Side-chain changes in a minibinder against ribosomal protein uS11

This site on small ribosomal subunit protein uS11 poses a mixed chemical problem. Its strands set nonpolar side chains among threonines and basic residues, with more positive charge on a neighboring loop and helix. A binder has to cover this surface while compensating the polar groups that it shields from water.

Target sequence: MARKTNTRKKRVKKNIEAGIAHIRSTFNNTIVTLTDTHGNALSWSSAGALGFRGSRKSTPFAAQMAAEAASKVAMEHGLKTLEVTVKGPGAGREAAIRALQAAGLEVTAIRDVTPVPHNGCRPPKRRRV

Starting sequence of the 70-residue helical binder: SREERRFRALDEAWDLIAEAVEEGLSEDDEDELIRHVFSMAGAAETDEEIDSIPRRAGRLVREYQARAAQ

Co-folded model of the target and the binder:
Amino acid sequence: MARKTNTRKKRVKKNIEAGIAHIRSTFNNTIVTLTDTHGNALSWSSAGALGFRGSRKSTPFAAQMAAEAASKVAMEHGLKTLEVTVKGPGAGREAAIRALQAAGLEVTAIRDVTPVPHNGCRPPKRRRV
Amino acid sequence: SREERRFRALDEAWDLIAEAVEEGLSEDDEDELIRHVFSMAGAAETDEEIDSIPRRAGRLVREYQARAAQ
Repeated sequence: MARKTNTRKKRVKKNIEAGIAHIRSTFNNTIVTLTDTHGNALSWSSAGALGFRGSRKSTPFAAQMAAEAASKVAMEHGLKTLEVTVKGPGAGREAAIRALQAAGLEVTAIRDVTPVPHNGCRPPKRRRV
Repeated sequence: SREERRFRALDEAWDLIAEAVEEGLSEDDEDELIRHVFSMAGAAETDEEIDSIPRRAGRLVREYQARAAQ
């Protein structure tokens, strides 16, 4: 019986003060995932999930809104500081980072892990083969 | 590490979705696939379940692409 730790899951606040923001930015969408330092997801959002479509989905504003939505949920778990990992060439990556800071989260480091930005309208996936 | 394992699984799944979008997948289908990936991640409780996410996502992407090709 003693297992109780009543950590129910419904809205357990884990008091996770440090975490990682993973911003994946493509030509058409921005996905923001906030995790603890072990990679367990605390919250996520995307421009598409907020209802943005078409060219509006790829805007800095849509990225800002995705980051703001994710940050609100993560802050309910006690999140205060983040390291940010950014991947992708989309225009909204800086807007997303600024939105995390504006929500009250301290960004302690930013890492860009984009494989290689391209100037084409499509990463040529193609460089051919 | 376990953190790298989870992030890689999600990132690989999102890469598959992004490639499908570049090949013509609609925005509605993209959004549904992203929701599926997050649902898989939320339900995954073991390392094996986490590692299966890219494969499951790839299967879904191919199903959605087949529908769109009609």

Each mutant is made from the incumbent, the best design so far, and compared with it. All structures and outcomes come from computation, not from experiment.

1. What happens to binding in the mutant with R2K and F7Y? Result: It likely stays put. Binder Tyr7 rests against target His22 as Phe7 does, and Lys2, like Arg2, only grazes target His38. Both changes preserve the general character of the side chain, and neither is kept.

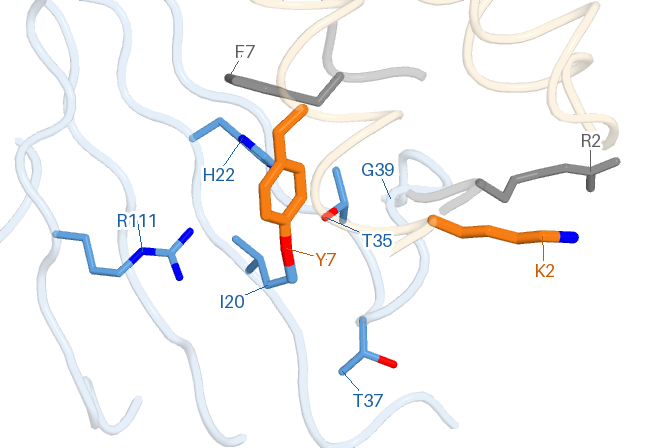
R2K and F7Y, with old side chains in gray, new ones in orange, and target residues including Ile20, His22 and Thr35 in blue. Each close-up shows one of several predicted models, with close polar atoms joined by dashes; a bond that most other predictions lack is treated as absent in the text.

2. Does P54K weaken the interaction between binder and target? Result: No, the predicted interaction is essentially unaffected. Position 54 lies in the binder's third helix, where neither proline nor lysine makes lasting contact with the target. Pro54 stays.

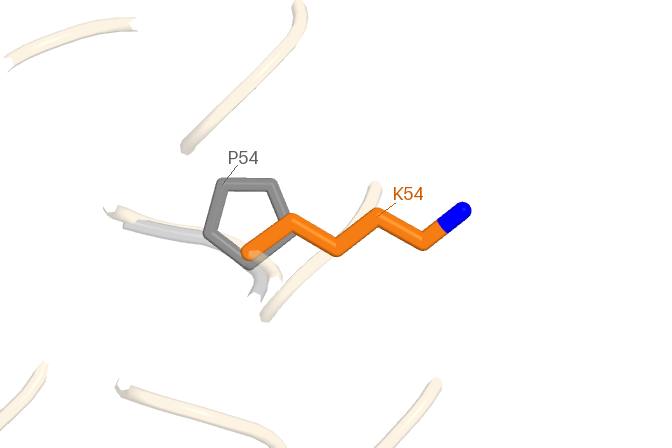
P54K, shown as an overlay, with no target residue close enough to draw.

3. Is binding worse or better with E30Q? Result: Worse, by prediction. Glu30, in the binder's second helix, hydrogen-bonds to target Asn29 and forms a salt bridge with target Lys57. Glutamine is similar in size but neutral, so the lost charge is a plausible cause, although the mutant cannot be placed reliably on the target. Glu30 stays.

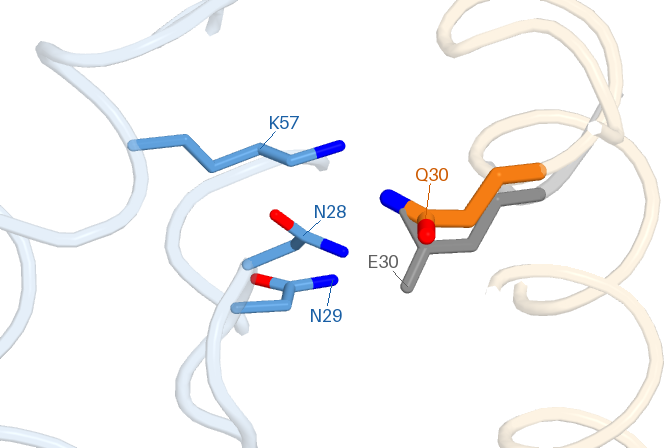
E30Q, overlaid on the incumbent's pose beside target Asn28, Asn29 and Lys57.

4. Does E3D leave binding unchanged? Result: Yes, modelled binding is about the same. Early in the first helix, binder Glu3 lies against the target loop at His38 and Gly39. The shorter aspartate retains the charge and meets the same loop at Thr37 and His38. The change is not adopted.

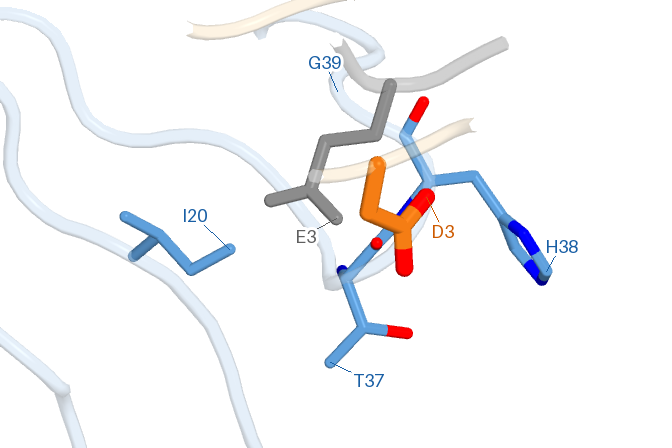
E3D near target Ile20, Thr37, His38 and Gly39.

5. After F7S, how well does this binder bind? Result: Probably about as well as before. Serine gives up most of the ring's contact with target His22, but the binder shifts, bringing its Val21 against target Asn28 and its Glu30 against target Asn29. Such gains may offset the loss. The incumbent keeps Phe7.

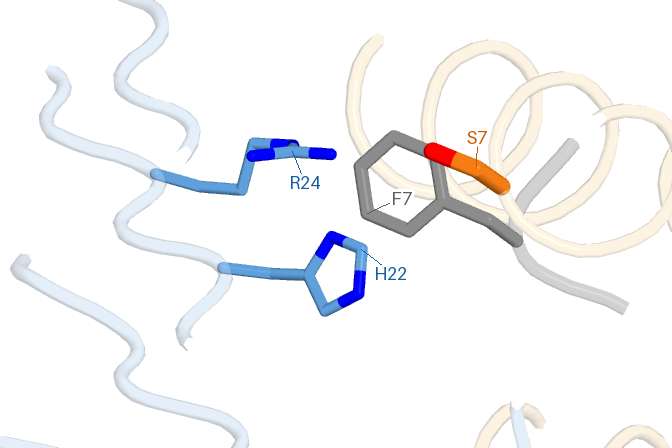
F7S with target His22 and Arg24.

6. Up, down, or flat: where does binding go after D31H? Result: Down, in the prediction. Binder Asp31, in the second helix, sits against Gly48 of a target helix. A bulkier side chain without negative charge may suit this basic neighborhood poorly, but the mutant has no dependable pose to confirm that. Asp31 stays.

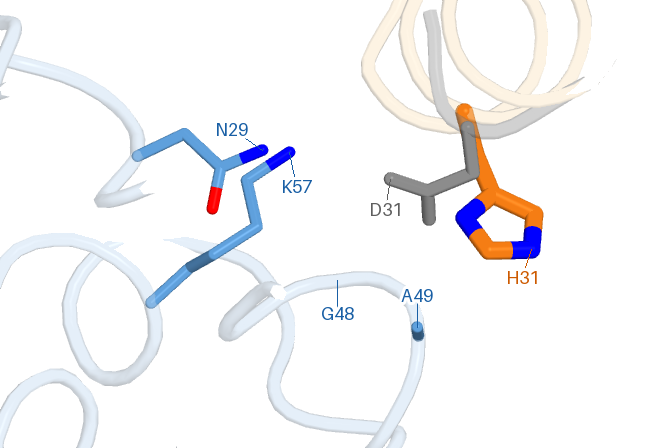
D31H among target Asn29, Gly48, Ala49 and Lys57.

7. What happens to binding in the D15A mutant? Result: It likely holds steady. Alanine removes the salt bridge from Asp15, in the binder's first helix, to target Arg24. Binder Asp11 also pairs with that arginine, which may make the loss tolerable. The change is not carried forward.

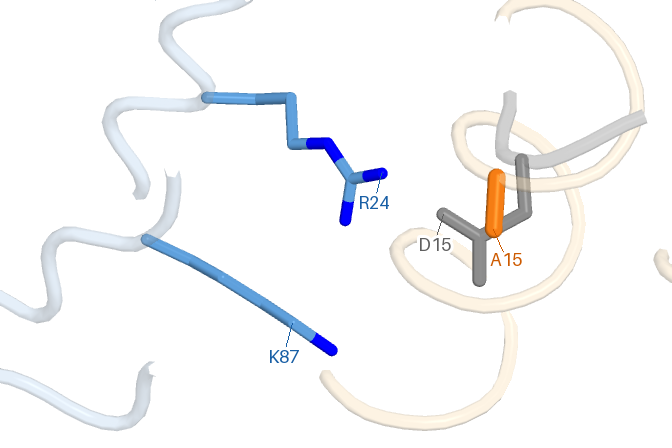
D15A with target Arg24 and Lys87.

8. Does E30G weaken the interaction? Result: Yes, it is predicted to. Glycine has no side chain to reach target Asn29 or Lys57 and may also loosen the binder's helix. The mutant's placement is uncertain, but together with E30Q it suggests that the carboxylate matters. Glu30 is retained.

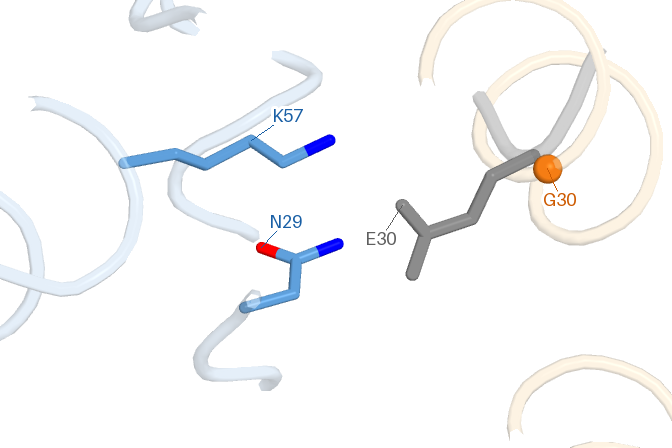
E30G, overlaid on the incumbent's pose beside target Asn29 and Lys57.

9. Is binding worse or better with E22V and E27Y together? Result: It is expected to be worse. Binder Glu22 has no stable target contact, whereas Glu27, in the second helix, pairs with target Arg53 and hydrogen-bonds to the backbone of target Gly54. Losing Glu27 is the likelier cause, but the changes come together and the mutant's pose is unresolved. Neither is kept.

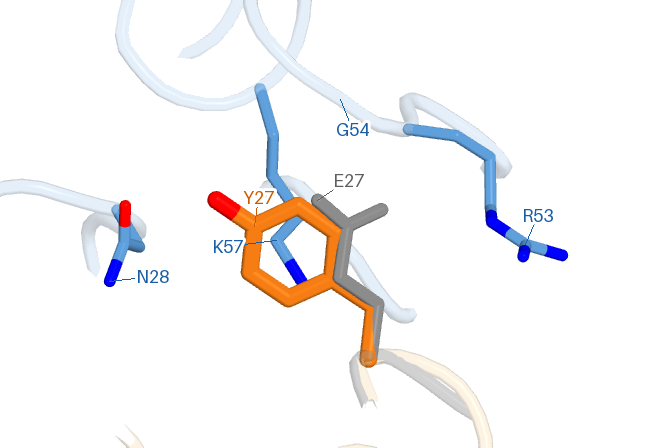
E27Y, overlaid on the incumbent's pose near target Asn28, Arg53, Gly54 and Lys57.

10. Does F38H leave binding unchanged? Result: No, predicted binding goes up. Phe38, in the binder's second helix, leans on target strand residues Ile31 and Trp44. Histidine keeps the Trp44 contact and both touches and hydrogen-bonds to target Thr33, while binder Ile34 and Arg35 also settle against Trp44. A polar ring seems to suit a patch that offers both a hydroxyl and an aromatic surface. This mutant becomes the incumbent.

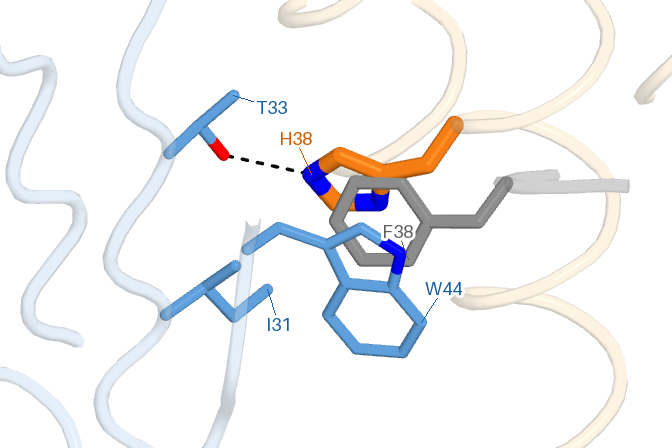
F38H with target Ile31, Thr33 and Trp44.

11. After E27Q, how well does this binder bind? Result: Probably less well than before. In the incumbent, binder Glu27 forms salt bridges with target Arg53 and Lys57, which a neutral amide cannot replace. No trustworthy pose emerges, but this single change supports the inference that position 27 needs its charge. Glu27 stays.

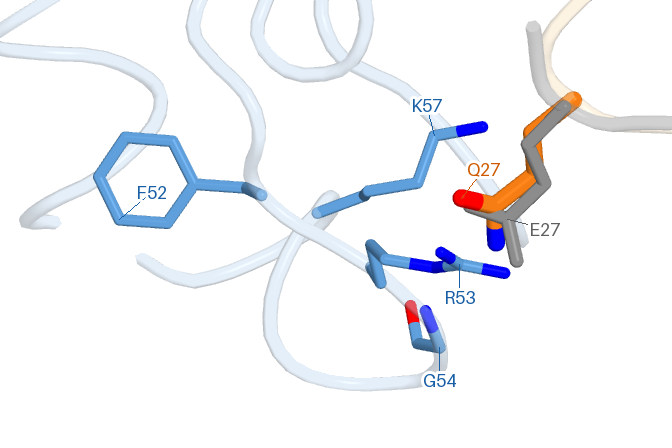
E27Q near target Phe52, Arg53, Gly54 and Lys57.

12. Up, down, or flat: where does binding go after G42L? Result: Flat, as modelled. Gly42, in the binder's second helix, hardly reaches target Ala41, while leucine lies against both Ala41 and the target's own Leu42. The contacts do not explain why the added packing brings no gain. Gly42 stays.

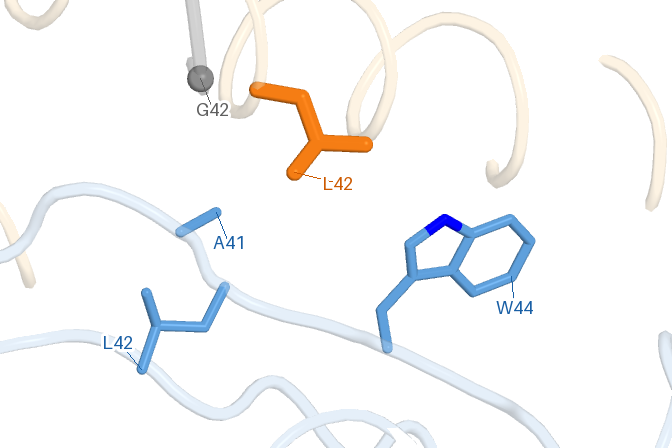
G42L with target Ala41, Leu42 and Trp44.

13. What happens to binding in the E3A mutant? Result: It likely goes up, by a large margin. In the incumbent, binder Glu3 rests on target Thr37 and His38. Ala3 still touches that histidine and adds a hydrogen bond between their backbones. Binder Glu4 gains a salt bridge to target Arg111, and binder Asp11 trades its salt bridge with target Lys87 for packing and a hydrogen bond with target His22. Since E3D makes little difference in the starting design, a side chain both small and neutral may be what lets the helix seat better. E3A joins F38H in the incumbent.

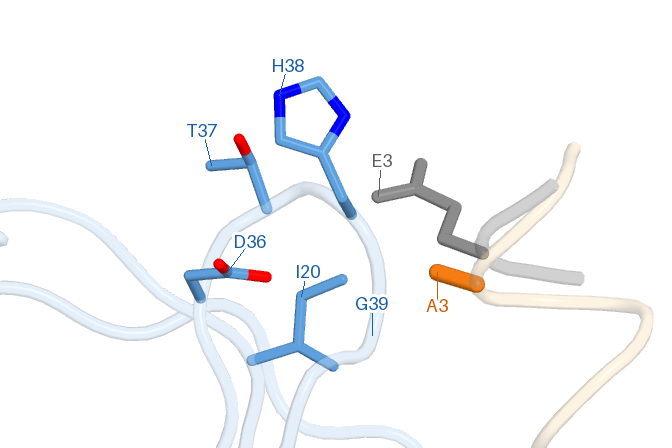
E3A near target Ile20 and the stretch from Asp36 to Gly39.

14. Does D31T weaken the interaction? Result: Yes, the computed interaction is far weaker. Binder Asp31 now pairs with target Arg53 as well as touching target Gly48. Threonine loses both contacts and meets target Ala49 instead, while binder Glu27 picks up a salt bridge to Arg53. As with D31H, the outcome suggests that a short acid fits here. Asp31 is retained.

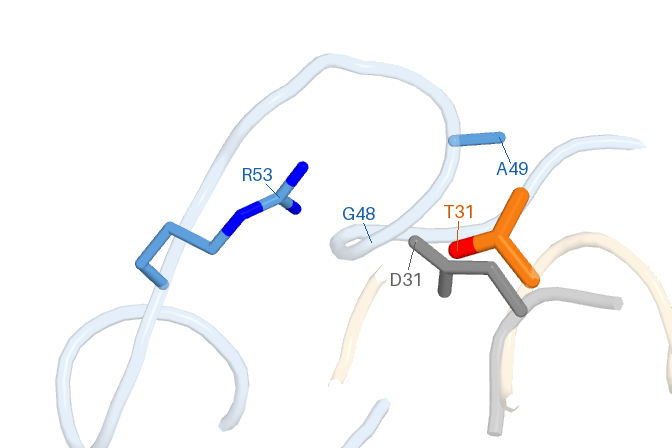
D31T with target Gly48, Ala49 and Arg53.

15. Is binding worse or better with R35H? Result: Neither; it is predicted to be about the same. Arginine and histidine at this position in the binder's second helix both lie against target Trp44, perhaps because each offers a flat group to the ring. Arg35 stays.

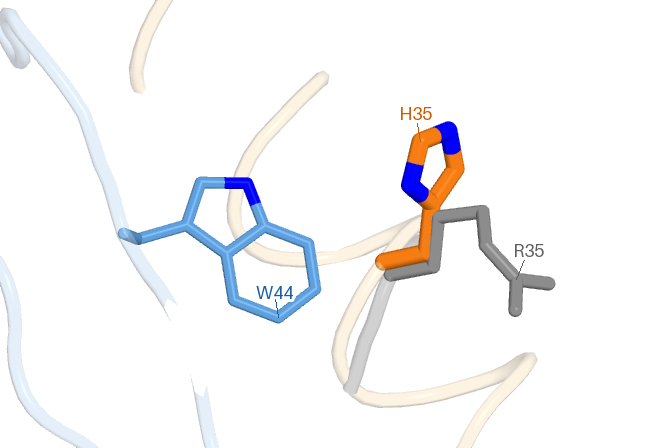
R35H beside target Trp44.

16. Do R6L and A18E together leave binding unchanged? Result: No, binding is expected to go up. In the binder's first helix, Leu6 gives up the hydrogen bond from Arg6 to target Asn40 and only brushes target Thr35 and Gly39. Where Ala18 scarcely reaches target Thr26, Glu18 lies against it and forms a salt bridge with target Arg24. Binder Leu10 and His38 gain packing against target Thr33, while Ala3 loses its packing against target His38. The new salt bridge may contribute, but neither change is tested alone. Both are kept.

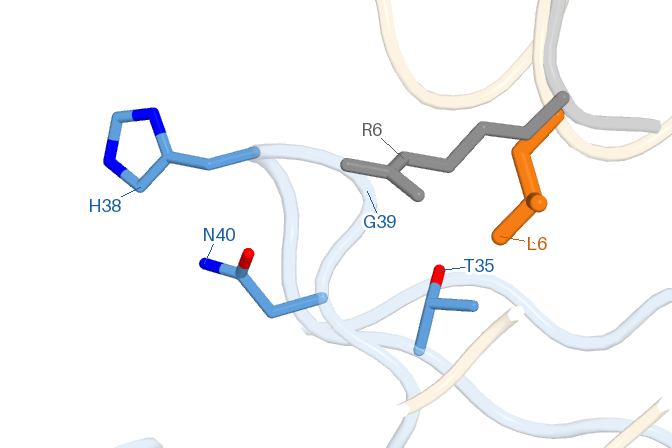
R6L near target Thr35, His38, Gly39 and Asn40.

The best design overall is mutant 16, which carries E3A, R6L, A18E and F38H. Its interface is modelled with confidence, and its predicted binding is far better than that of the start.

Final sequence: SRAERLFRALDEAWDLIEEAVEEGLSEDDEDELIRHVHSMAGAAETDEEIDSIPRRAGRLVREYQARAAQ

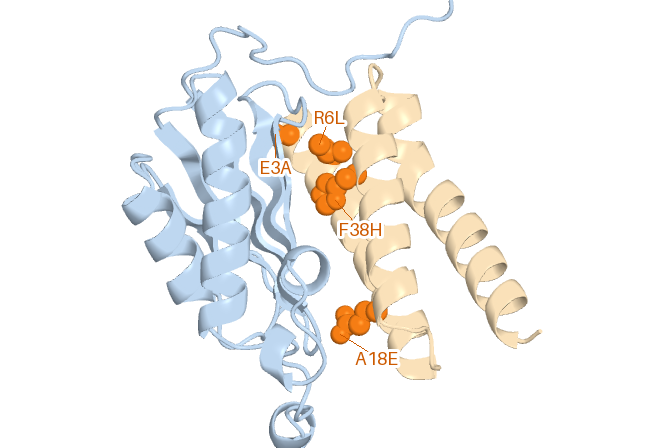
The final complex, with the target in pale blue, the binder in pale orange, and side chains that differ from the start as orange spheres.

Against this target, the predictions favor an acidic cluster on the binder's second helix: Glu27, Glu30 and Asp31, accompanied by the untested Asp28, facing target Arg53 and Lys57. Farther along, they favor a hydrogen-bonding ring, His38, against target Thr33 and Trp44, with binder Ile34 and Arg35 also covering the tryptophan.

On the first helix, they favor small, neutral Ala3 beside the target loop, and Leu6 with Glu18 as a pair. Binder Asp11, Asp15 and Glu18 surround target Arg24, and binder Trp14 lies against target Arg24 and Ile31. Binder positions 2, 7, 15, 35, 42 and 54 tolerate the changes tried, without clear gain. The main thing to avoid is replacing the acid at position 27, 30 or 31: every such mutant tried is predicted to bind less well, even when glutamate gives way to the similarly shaped glutamine.